# Designing a minibinder for an HTH cro/C1-type domain

A surface rich in arginine poses a double chemical problem. Each arginine ends in a positive charge that is costly to bury without a partner, yet carries it on a hydrocarbon stem suited to nonpolar packing. Our target, an HTH cro/C1-type domain-containing protein, presents such a surface to a 65-residue helical minibinder.

Target sequence: MASLNVGNLGEYLREQRRNAQLSLRQLAEAAGVSNPYLSQIERGLRKPSAEVLQQVAKALRISAETLYVRAGILDEREREELETRAVILADPSINERQKQVLLQIYDSFRKENGLDTETKGADHTTEDGTSPEL

Starting binder: PSNLTEAERKALFRAEAIEIVERRLGPGAVEENYSEILAVADDATEEEQGALLIEDVIDDIEFLQ

This is the structural model for those sequences.
């Protein structure tokens, strides 16, 4: 079987919705969007806004960042970060505490290299790890 | 034709949705999912949307059984 189209947001949403045992109308209601709008998103006929993706992710109990990647909203650097975190979180050979430690180390090095400040929204950050929140 | 009231148009969409689901999935599927099929038909505001929504409800009935 050929792999799923990783960039196909609509197919991913349908799969996640079916895993959650939700009809399309039930998900639309939970996400606060119209049934036709969600139908068109799943069919790839409409590109959803970031706000809609956030509401859908909440209704499906999945990460909004996962949907942003599938929708192509995140840039390449942000996608790489999300992929690294996903690999750590999905690794069955380490436990939850070990995963959290690895993520903390990863965040620390990214902050040290100045990468984390570009993905933290509108807040301006200091360089070289002199963040006010040390 | 184009002189249907909104209520008449809605009733026609409901009947069409029921007919299509019955033809594709049988009368048992209609009986078990009657209110959902009607609700989905009511959500359509245009004929093209209606066709897509009917396909969606059929997919959901088949998968979520």
């Amino acid at each position: 079987m050929a792999s799923l189209n990783v960039g196909n947001l609509g197919e991913y949403l349908r799969e996640q919705r079916r895993n959650a045992q939700l009809s399309l109308r039930q998900l639309a209601e939970a996400a606060g969007v119209s049934n036709p709008y969600l139908s068109q998103i799943e069919r790839g006929l409409r590109k959803p806004s970031a706000e809609v993706l956030q509401q859908v992710a909440k209704a499906l109990r999945i990460s909004a960042e996962t949907l942003y990647v599938r929708a192509g909203i995140l840039d390449e650097r942000e996608r790489e970060e999300l992929e690294t975190r996903a690999v750590i979180l999905a690794d069955p050979s380490i436990n939850e505490r070990q995963k959290q430690v690895l993520l903390q180390i990863y965040d620390s090095f990214r902050k040290e290299n100045g990468l984390d400040t570009e993905t933290k929204g509108a807040d301006h950050t200091t360089e070289d790890g002199t963040s006010p929140e040390l | 034709p184009s002189n249907l009231t909104e209520a008449e148009r809605k009733a026609l969409f409901r009947a069409e949705a029921i007919e299509i689901v019955e033809r594709r999935l049988g009368p048992g599927a209609v009986e078990e999912n009657y209110s959902e099929i009607l609700a989905v038909a009511d959500d359509a505001t245009e004929e093209e949307q209606g066709a897509l929504l009917i396909e969606d409800v059929i997919d959901d009935i088949e998968f979520l059984q």

The binder's third helix pairs Asp56, Asp59 and Asp60 with target Arg43, Arg14 and Arg17, respectively, while its Gln49, Leu52, Leu53, Phe63 and Leu64 supply packing. From the second helix, Glu36 and Ala39 meet target Arg25, and Asp43 meets target Asn35.

All structures and outcomes here are computed predictions, judged at the interface, rather than measurements. Mutations always refer to the binder, and each mutant is built from and compared with the incumbent, the best design so far.

1. In the Asp43Glu/Gln49Leu/Phe63Trp mutant, predicted binding is far weaker than in the starting design. Originally, binder Asp43 hydrogen-bonds to target Asn35, Gln49 rests on target Pro36, and Phe63 lies against target Arg18. The mutant cannot be placed reliably. A longer acid or a larger ring may fit poorly, but the effects cannot be separated.

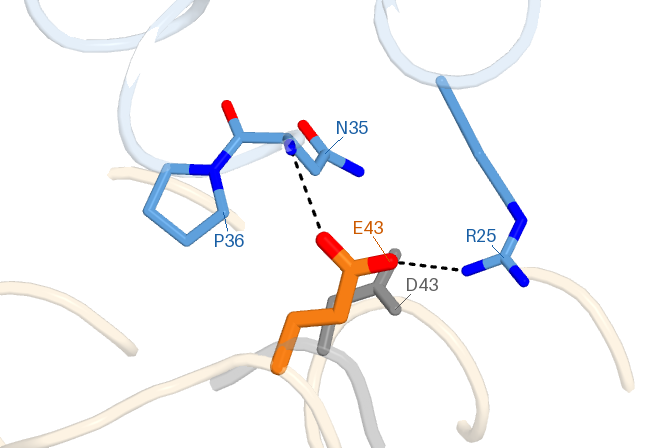
Asp43Glu beside target Arg25, Asn35 and Pro36, with the old side chain gray, the new one orange and target residues blue. These views use one predicted model apiece and draw its polar contacts as dashes; the text counts only contacts that most of the models share.

2. For Leu52Ala/Asp60Asn, predicted affinity is greatly diminished, and no dependable complex emerges. In the incumbent, Leu52 packs against target Arg43, while Asp60 forms a salt bridge with target Arg17 and a hydrogen bond to the backbone of target Leu24. Alanine removes bulk and asparagine removes charge; either loss could matter.

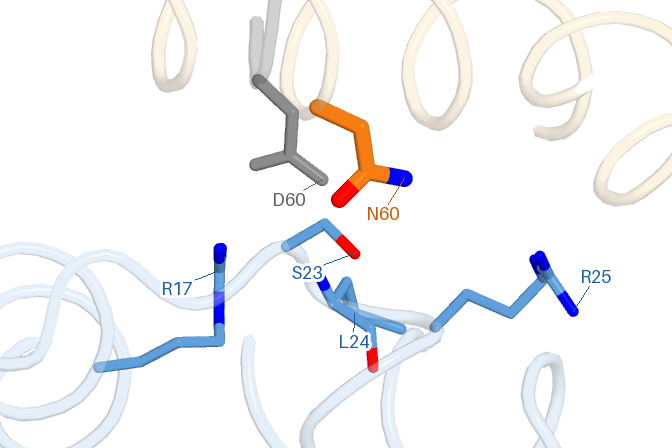
Asp60Asn, laid onto the incumbent's pose, with target Arg17, Ser23 and Leu24.

3. Asp59Gly/Asp60Leu is predicted to weaken binding severely. The mutant gives up the acids that pair with target Arg14 and Arg17, and its position on the target is uncertain. Leucine cannot replace a carboxylate's polar bonds, and flexible glycine may also loosen the third helix.

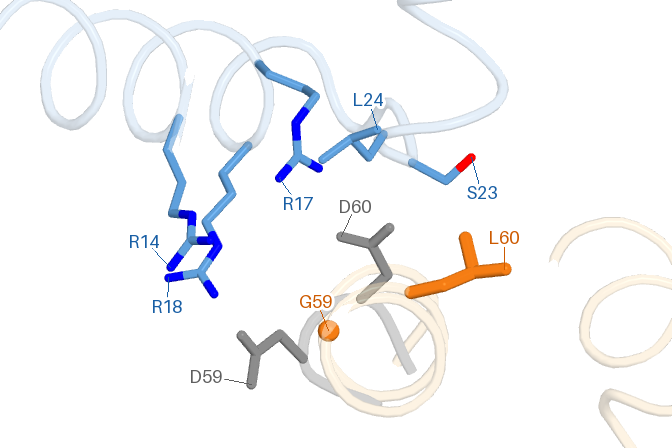
Asp59Gly and Asp60Leu, superimposed on the incumbent's pose, near target Arg14, Arg17 and Leu24.

4. The Glu36Asp/Ala39Gly mutant is dropped, as it is expected to bind far worse. Both original residues contact target Arg25, the glutamate through a salt bridge and the alanine through packing. Without a trustworthy structure, we can only infer that aspartate falls short of the arginine or that glycine destabilizes the second helix.

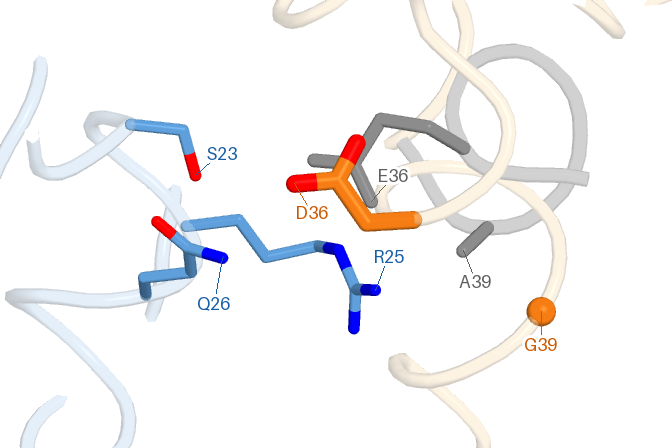
Glu36Asp and Ala39Gly, placed on the incumbent's pose, beside target Ser23, Arg25 and Gln26.

5. For Glu36Arg/Leu52Val, the computed verdict is strongly unfavorable, and the binding geometry is unresolved. Reversing the charge at binder position 36 plausibly turns attraction to target Arg25 into repulsion. Valine, shorter than leucine and less suited to a helix, may also cover target Arg43 poorly.

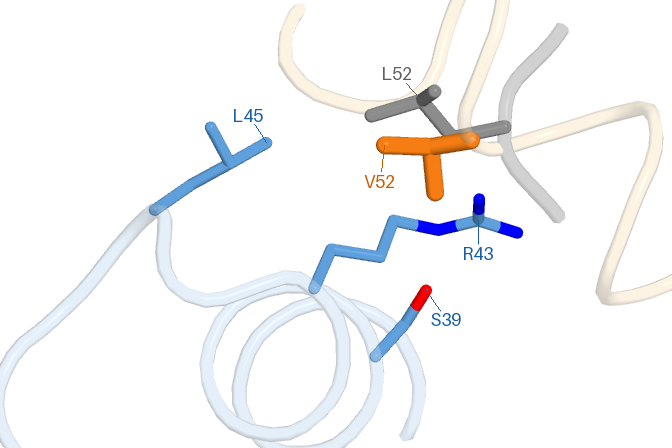
Leu52Val with target Ser39, Arg43 and Leu45.

6. In the Glu36Ile/Leu53Met/Leu64Phe mutant, modelled binding is weaker than in the incumbent. Isoleucine cannot form the salt bridge to target Arg25. The other mutations reshape side chains that pack against target Asn35 and Pro36 (binder Leu53) and target Gln21 and Ser23 (binder Leu64). No reliable arrangement shows how the replacements sit.

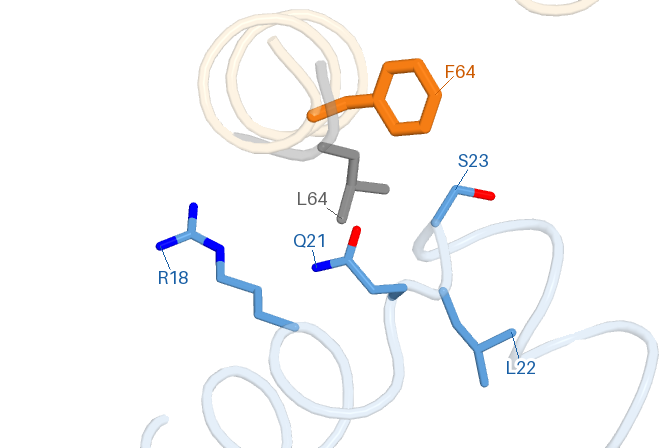
Leu64Phe, overlaid on the incumbent's pose, near target Gln21, Leu22 and Ser23.

7. With Glu36Asp/Leu52Ile/Phe63Leu/Leu64Ala, predicted affinity falls far below the incumbent's. The acid facing target Arg25 is shortened again, the leucine on target Arg43 changes its branching, and smaller groups replace those on target Arg18, Gln21 and Ser23. Cumulative loss of fit is plausible, although the modelled complex is too uncertain to confirm it.

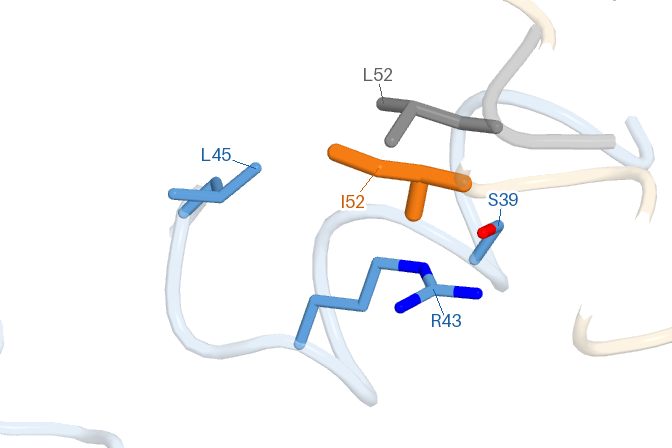
Leu52Ile beside target Ser39, Arg43 and Leu45.

8. Ala39Lys/Leu52Arg/Asp56Glu/Phe63Thr is predicted to weaken binding greatly, leaving no well-defined interface. In the incumbent, Asp56 packs against target Leu24, hydrogen-bonds to target Ser39 and pairs with target Arg43. A longer acid may upset this network, and an arginine at binder position 52 may repel target Arg43. The starting design remains the incumbent.

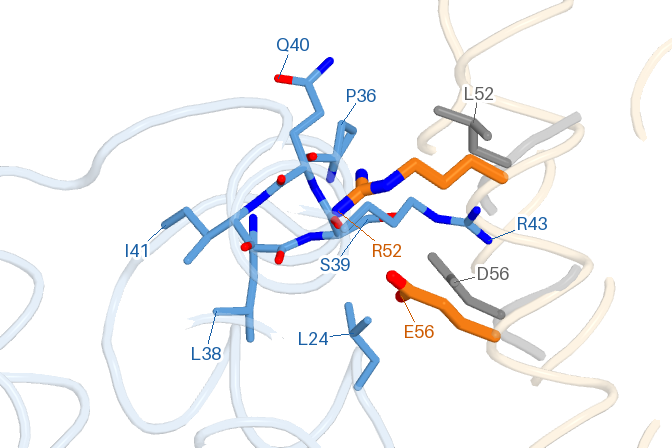
Asp56Glu and Leu52Arg, laid onto the incumbent's pose, with target Leu24, Ser39, Gln40 and Arg43.

9. The Glu32Arg/Gln49Glu/Asp59Glu mutant is kept, as it is expected to bind better. Binder Asp59 pairs only with target Arg14, whereas the longer Glu59 also reaches target Arg18. Binder Glu49 preserves the packing on target Pro36, and position 32 makes no persistent contact before or after. The added salt bridge is a likely contributor, though it is not tested alone. All three mutations carry forward.

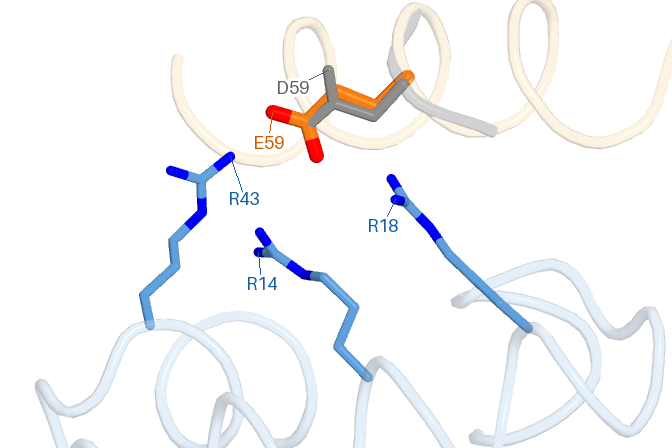
Asp59Glu with target Arg14, Arg18 and Arg43.

10. For Ser2Pro/Ala39Lys/Glu46Thr/Gly50Phe, the computed verdict is favorable, and this mutant becomes the incumbent. Binder Lys39 packs against target Arg25 as alanine does, despite bringing like charges close. Binder Glu36 and Val40 now pack there too, and Glu36 gains a hydrogen bond to target Ser23. The other mutated positions make no lasting target contact but might adjust the fold, so lysine cannot take sole credit.

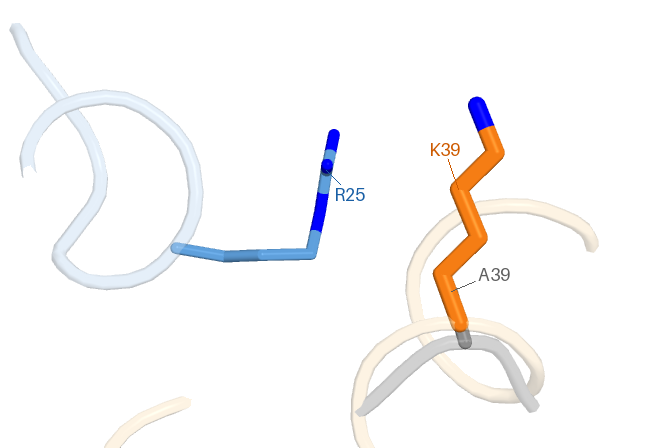
Ala39Lys beside target Arg25.

11. In the Phe63Leu/Leu64Tyr mutant, predicted binding is weaker than in the incumbent. Binder Leu63 still touches target Arg18. Tyr64 keeps target Gln21 and trades target Ser23 for Leu22, hydrogen-bonding to its backbone. Perhaps leucine covers the arginine less well than a flat ring does, or the lost serine contact outweighs the new bond.

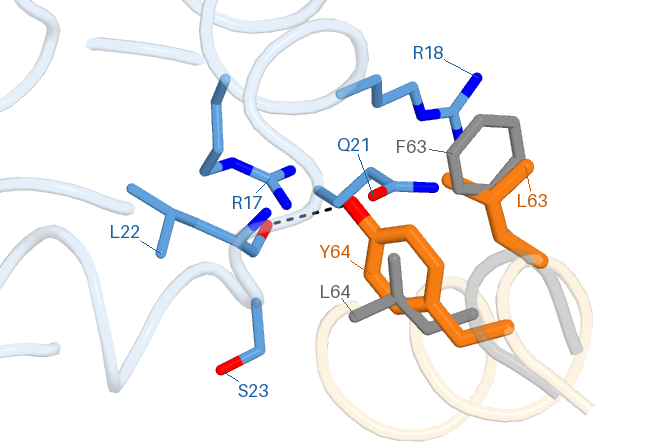
Phe63Leu and Leu64Tyr with target Arg18, Gln21, Leu22 and Ser23.

12. For Leu53Tyr/Asp60Glu, predicted affinity is sharply diminished, with no credible placement on the target. Glutamate keeps the charge but may be too long to engage both target Arg17 and the backbone of target Leu24. Alternatively, tyrosine may crowd target Asn35 and Pro36, where binder Leu53 rests.

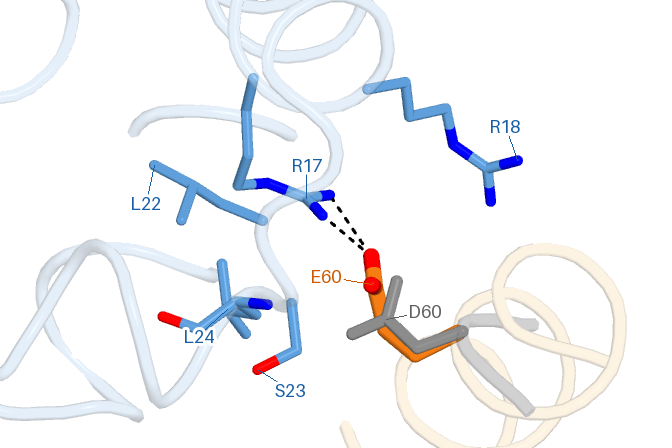
Asp60Glu near target Arg17, Ser23 and Leu24.

13. Glu36Gln/Asp43Asn/Phe63Glu is predicted to make binding far weaker. Amides replace the acids facing target Arg25 and Asn35, and an acid replaces the ring on target Arg18. The new contacts cannot be assigned, but the result suggests that adding negative charge in one place need not repay its removal elsewhere.

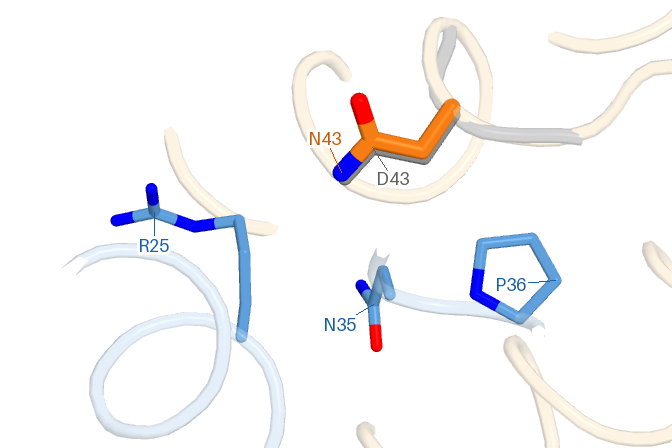
Asp43Asn, superimposed on the incumbent's pose, with target Arg25, Asn35 and Pro36.

14. The Asp43Ser/Leu52Lys/Asp60Asn mutant is discarded, with far worse modelled binding and no settled orientation. It shortens the partner of target Asn35, neutralizes the partner of target Arg17, and puts positive charge where leucine packs against target Arg43 and Leu45. As in mutant 2, binder positions 52 and 60 change together, so their effects remain entangled.

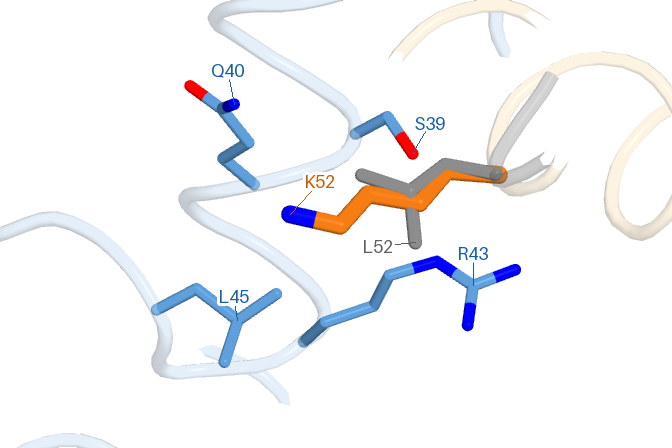
Leu52Lys, placed on the incumbent's pose, near target Gln40, Arg43 and Leu45.

15. For Glu36Arg/Glu49Asp/Glu59Asp/Phe63His, the computed verdict is strongly unfavorable, and the interface is undetermined. The acid on target Pro36 shortens, as does the one bridging target Arg14 and Arg18, while the ring on Arg18 becomes smaller and more polar. Repulsion from target Arg25 is again a reasonable suspect, as in mutant 5.

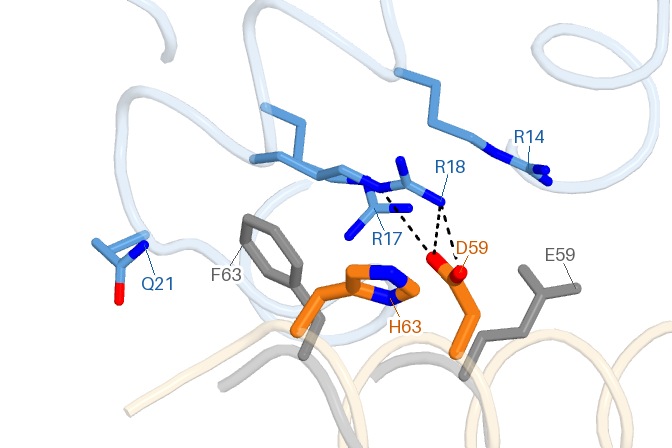
Glu59Asp and Phe63His with target Arg14, Arg17, Arg18 and Gln21.

16. In the Ala15Ser/Lys39Pro mutant, predicted binding is weaker than in the incumbent. Binder position 15 has no steady contact either way. Pro39 still touches target Arg25, but binder Glu36 loses its salt bridge there, Val40 its packing, and Leu52 its contact with target Leu45. New salt bridges from binder Asp43, Asp56 and Asp60 to target Arg25, Arg14 and Arg18, respectively, apparently fail to compensate. Proline, lacking a backbone amide hydrogen, may distort the second helix.

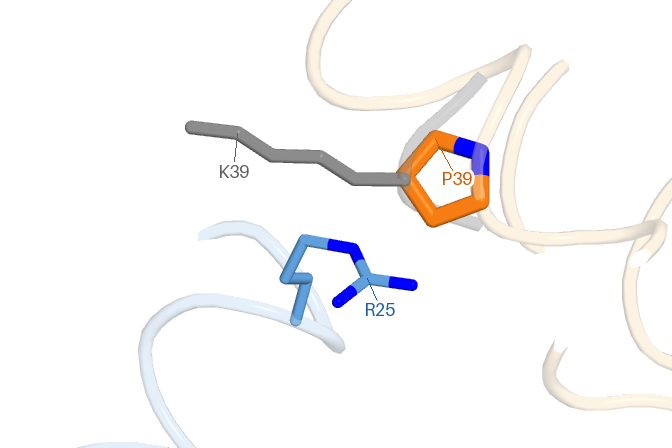
Lys39Pro beside target Arg25.

17. With Lys39Arg/Glu49Leu/Leu52Ile/Leu64Gly, predicted affinity drops steeply, and no convincing complex is found. Glycine removes the side chain lying on target Gln21 and Ser23, while the other mutations alter the partners of target Arg25, Pro36 and Arg43. Both poorer packing and reduced negative charge could contribute.

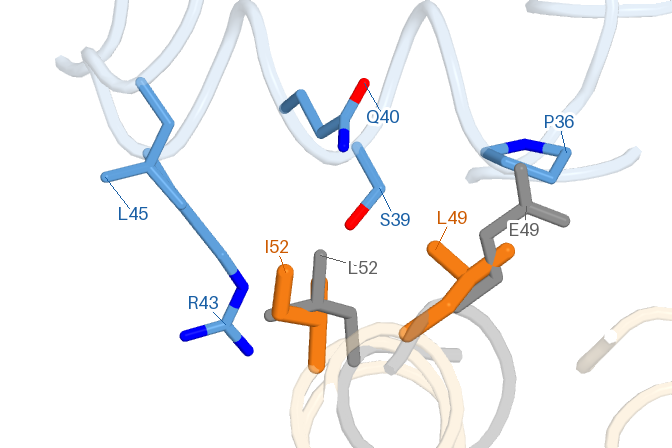
Leu52Ile and Glu49Leu with target Pro36, Ser39, Arg43 and Leu45.

18. Glu16Arg/Glu22Arg is predicted to strengthen binding, and both mutations are kept. These positions lie in the binder's first helix and make no sustained target contact with either side chain, so the contacts do not explain the gain. An effect on the binder's own fold is possible.

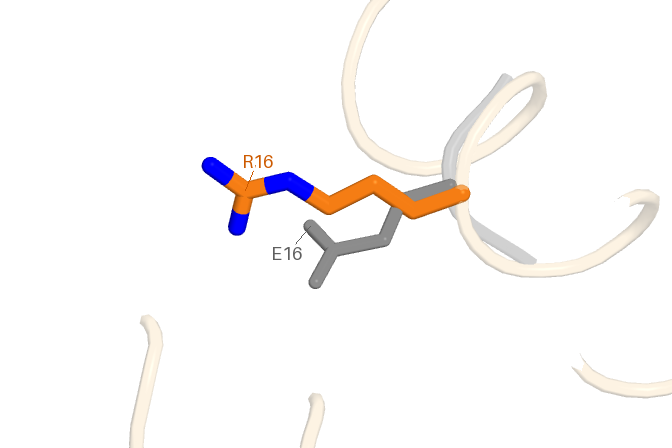
Glu16Arg, with no target residue close enough to be drawn.

The best design overall is mutant 18, which has a confidently modelled interface and is predicted to bind far better than the start. It accumulates Ser2Pro/Glu16Arg/Glu22Arg/Glu32Arg/Ala39Lys/Glu46Thr/Gln49Glu/Gly50Phe/Asp59Glu.

Final binder: PPNLTEAERKALFRARAIEIVRRRLGPGAVERNYSEILKVADDATTEEEFALLIEDVIEDIEFLQ

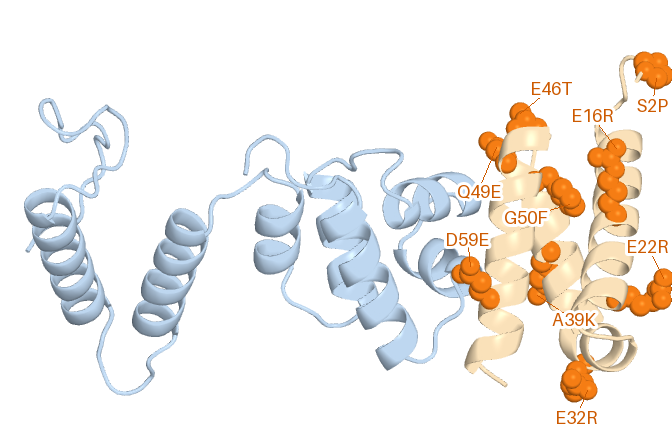
The final complex, with the target pale blue, the binder pale orange and side chains that differ from the start as orange spheres.

The predictions favor precisely placed acids, although every mutant combines changes and each positional preference is therefore an inference. On the binder's third helix, Asp56 serves target Ser39 and Arg43, Asp60 serves target Arg17 and the Leu24 backbone, and the longer Glu59 spans target Arg14 and Arg18. On the second helix, Glu36 engages target Ser23 and Arg25, and Asp43 engages target Asn35.

Around these acids, the models favor close packing: leucines at binder positions 52, 53 and 64, Phe63 against target Arg18, Glu49 against target Pro36, and Lys39 and Val40 against target Arg25. They argue against neutralizing the key acids, shortening Glu36, lengthening the interface aspartates, replacing the leucines or Phe63, and putting glycine or proline into the contacting helices. Positive charge appears in improved designs away from the interface and at binder position 39, but only in much poorer ones at positions 36 and 52. For this target, where a charge sits seems to matter more than the binder's net charge.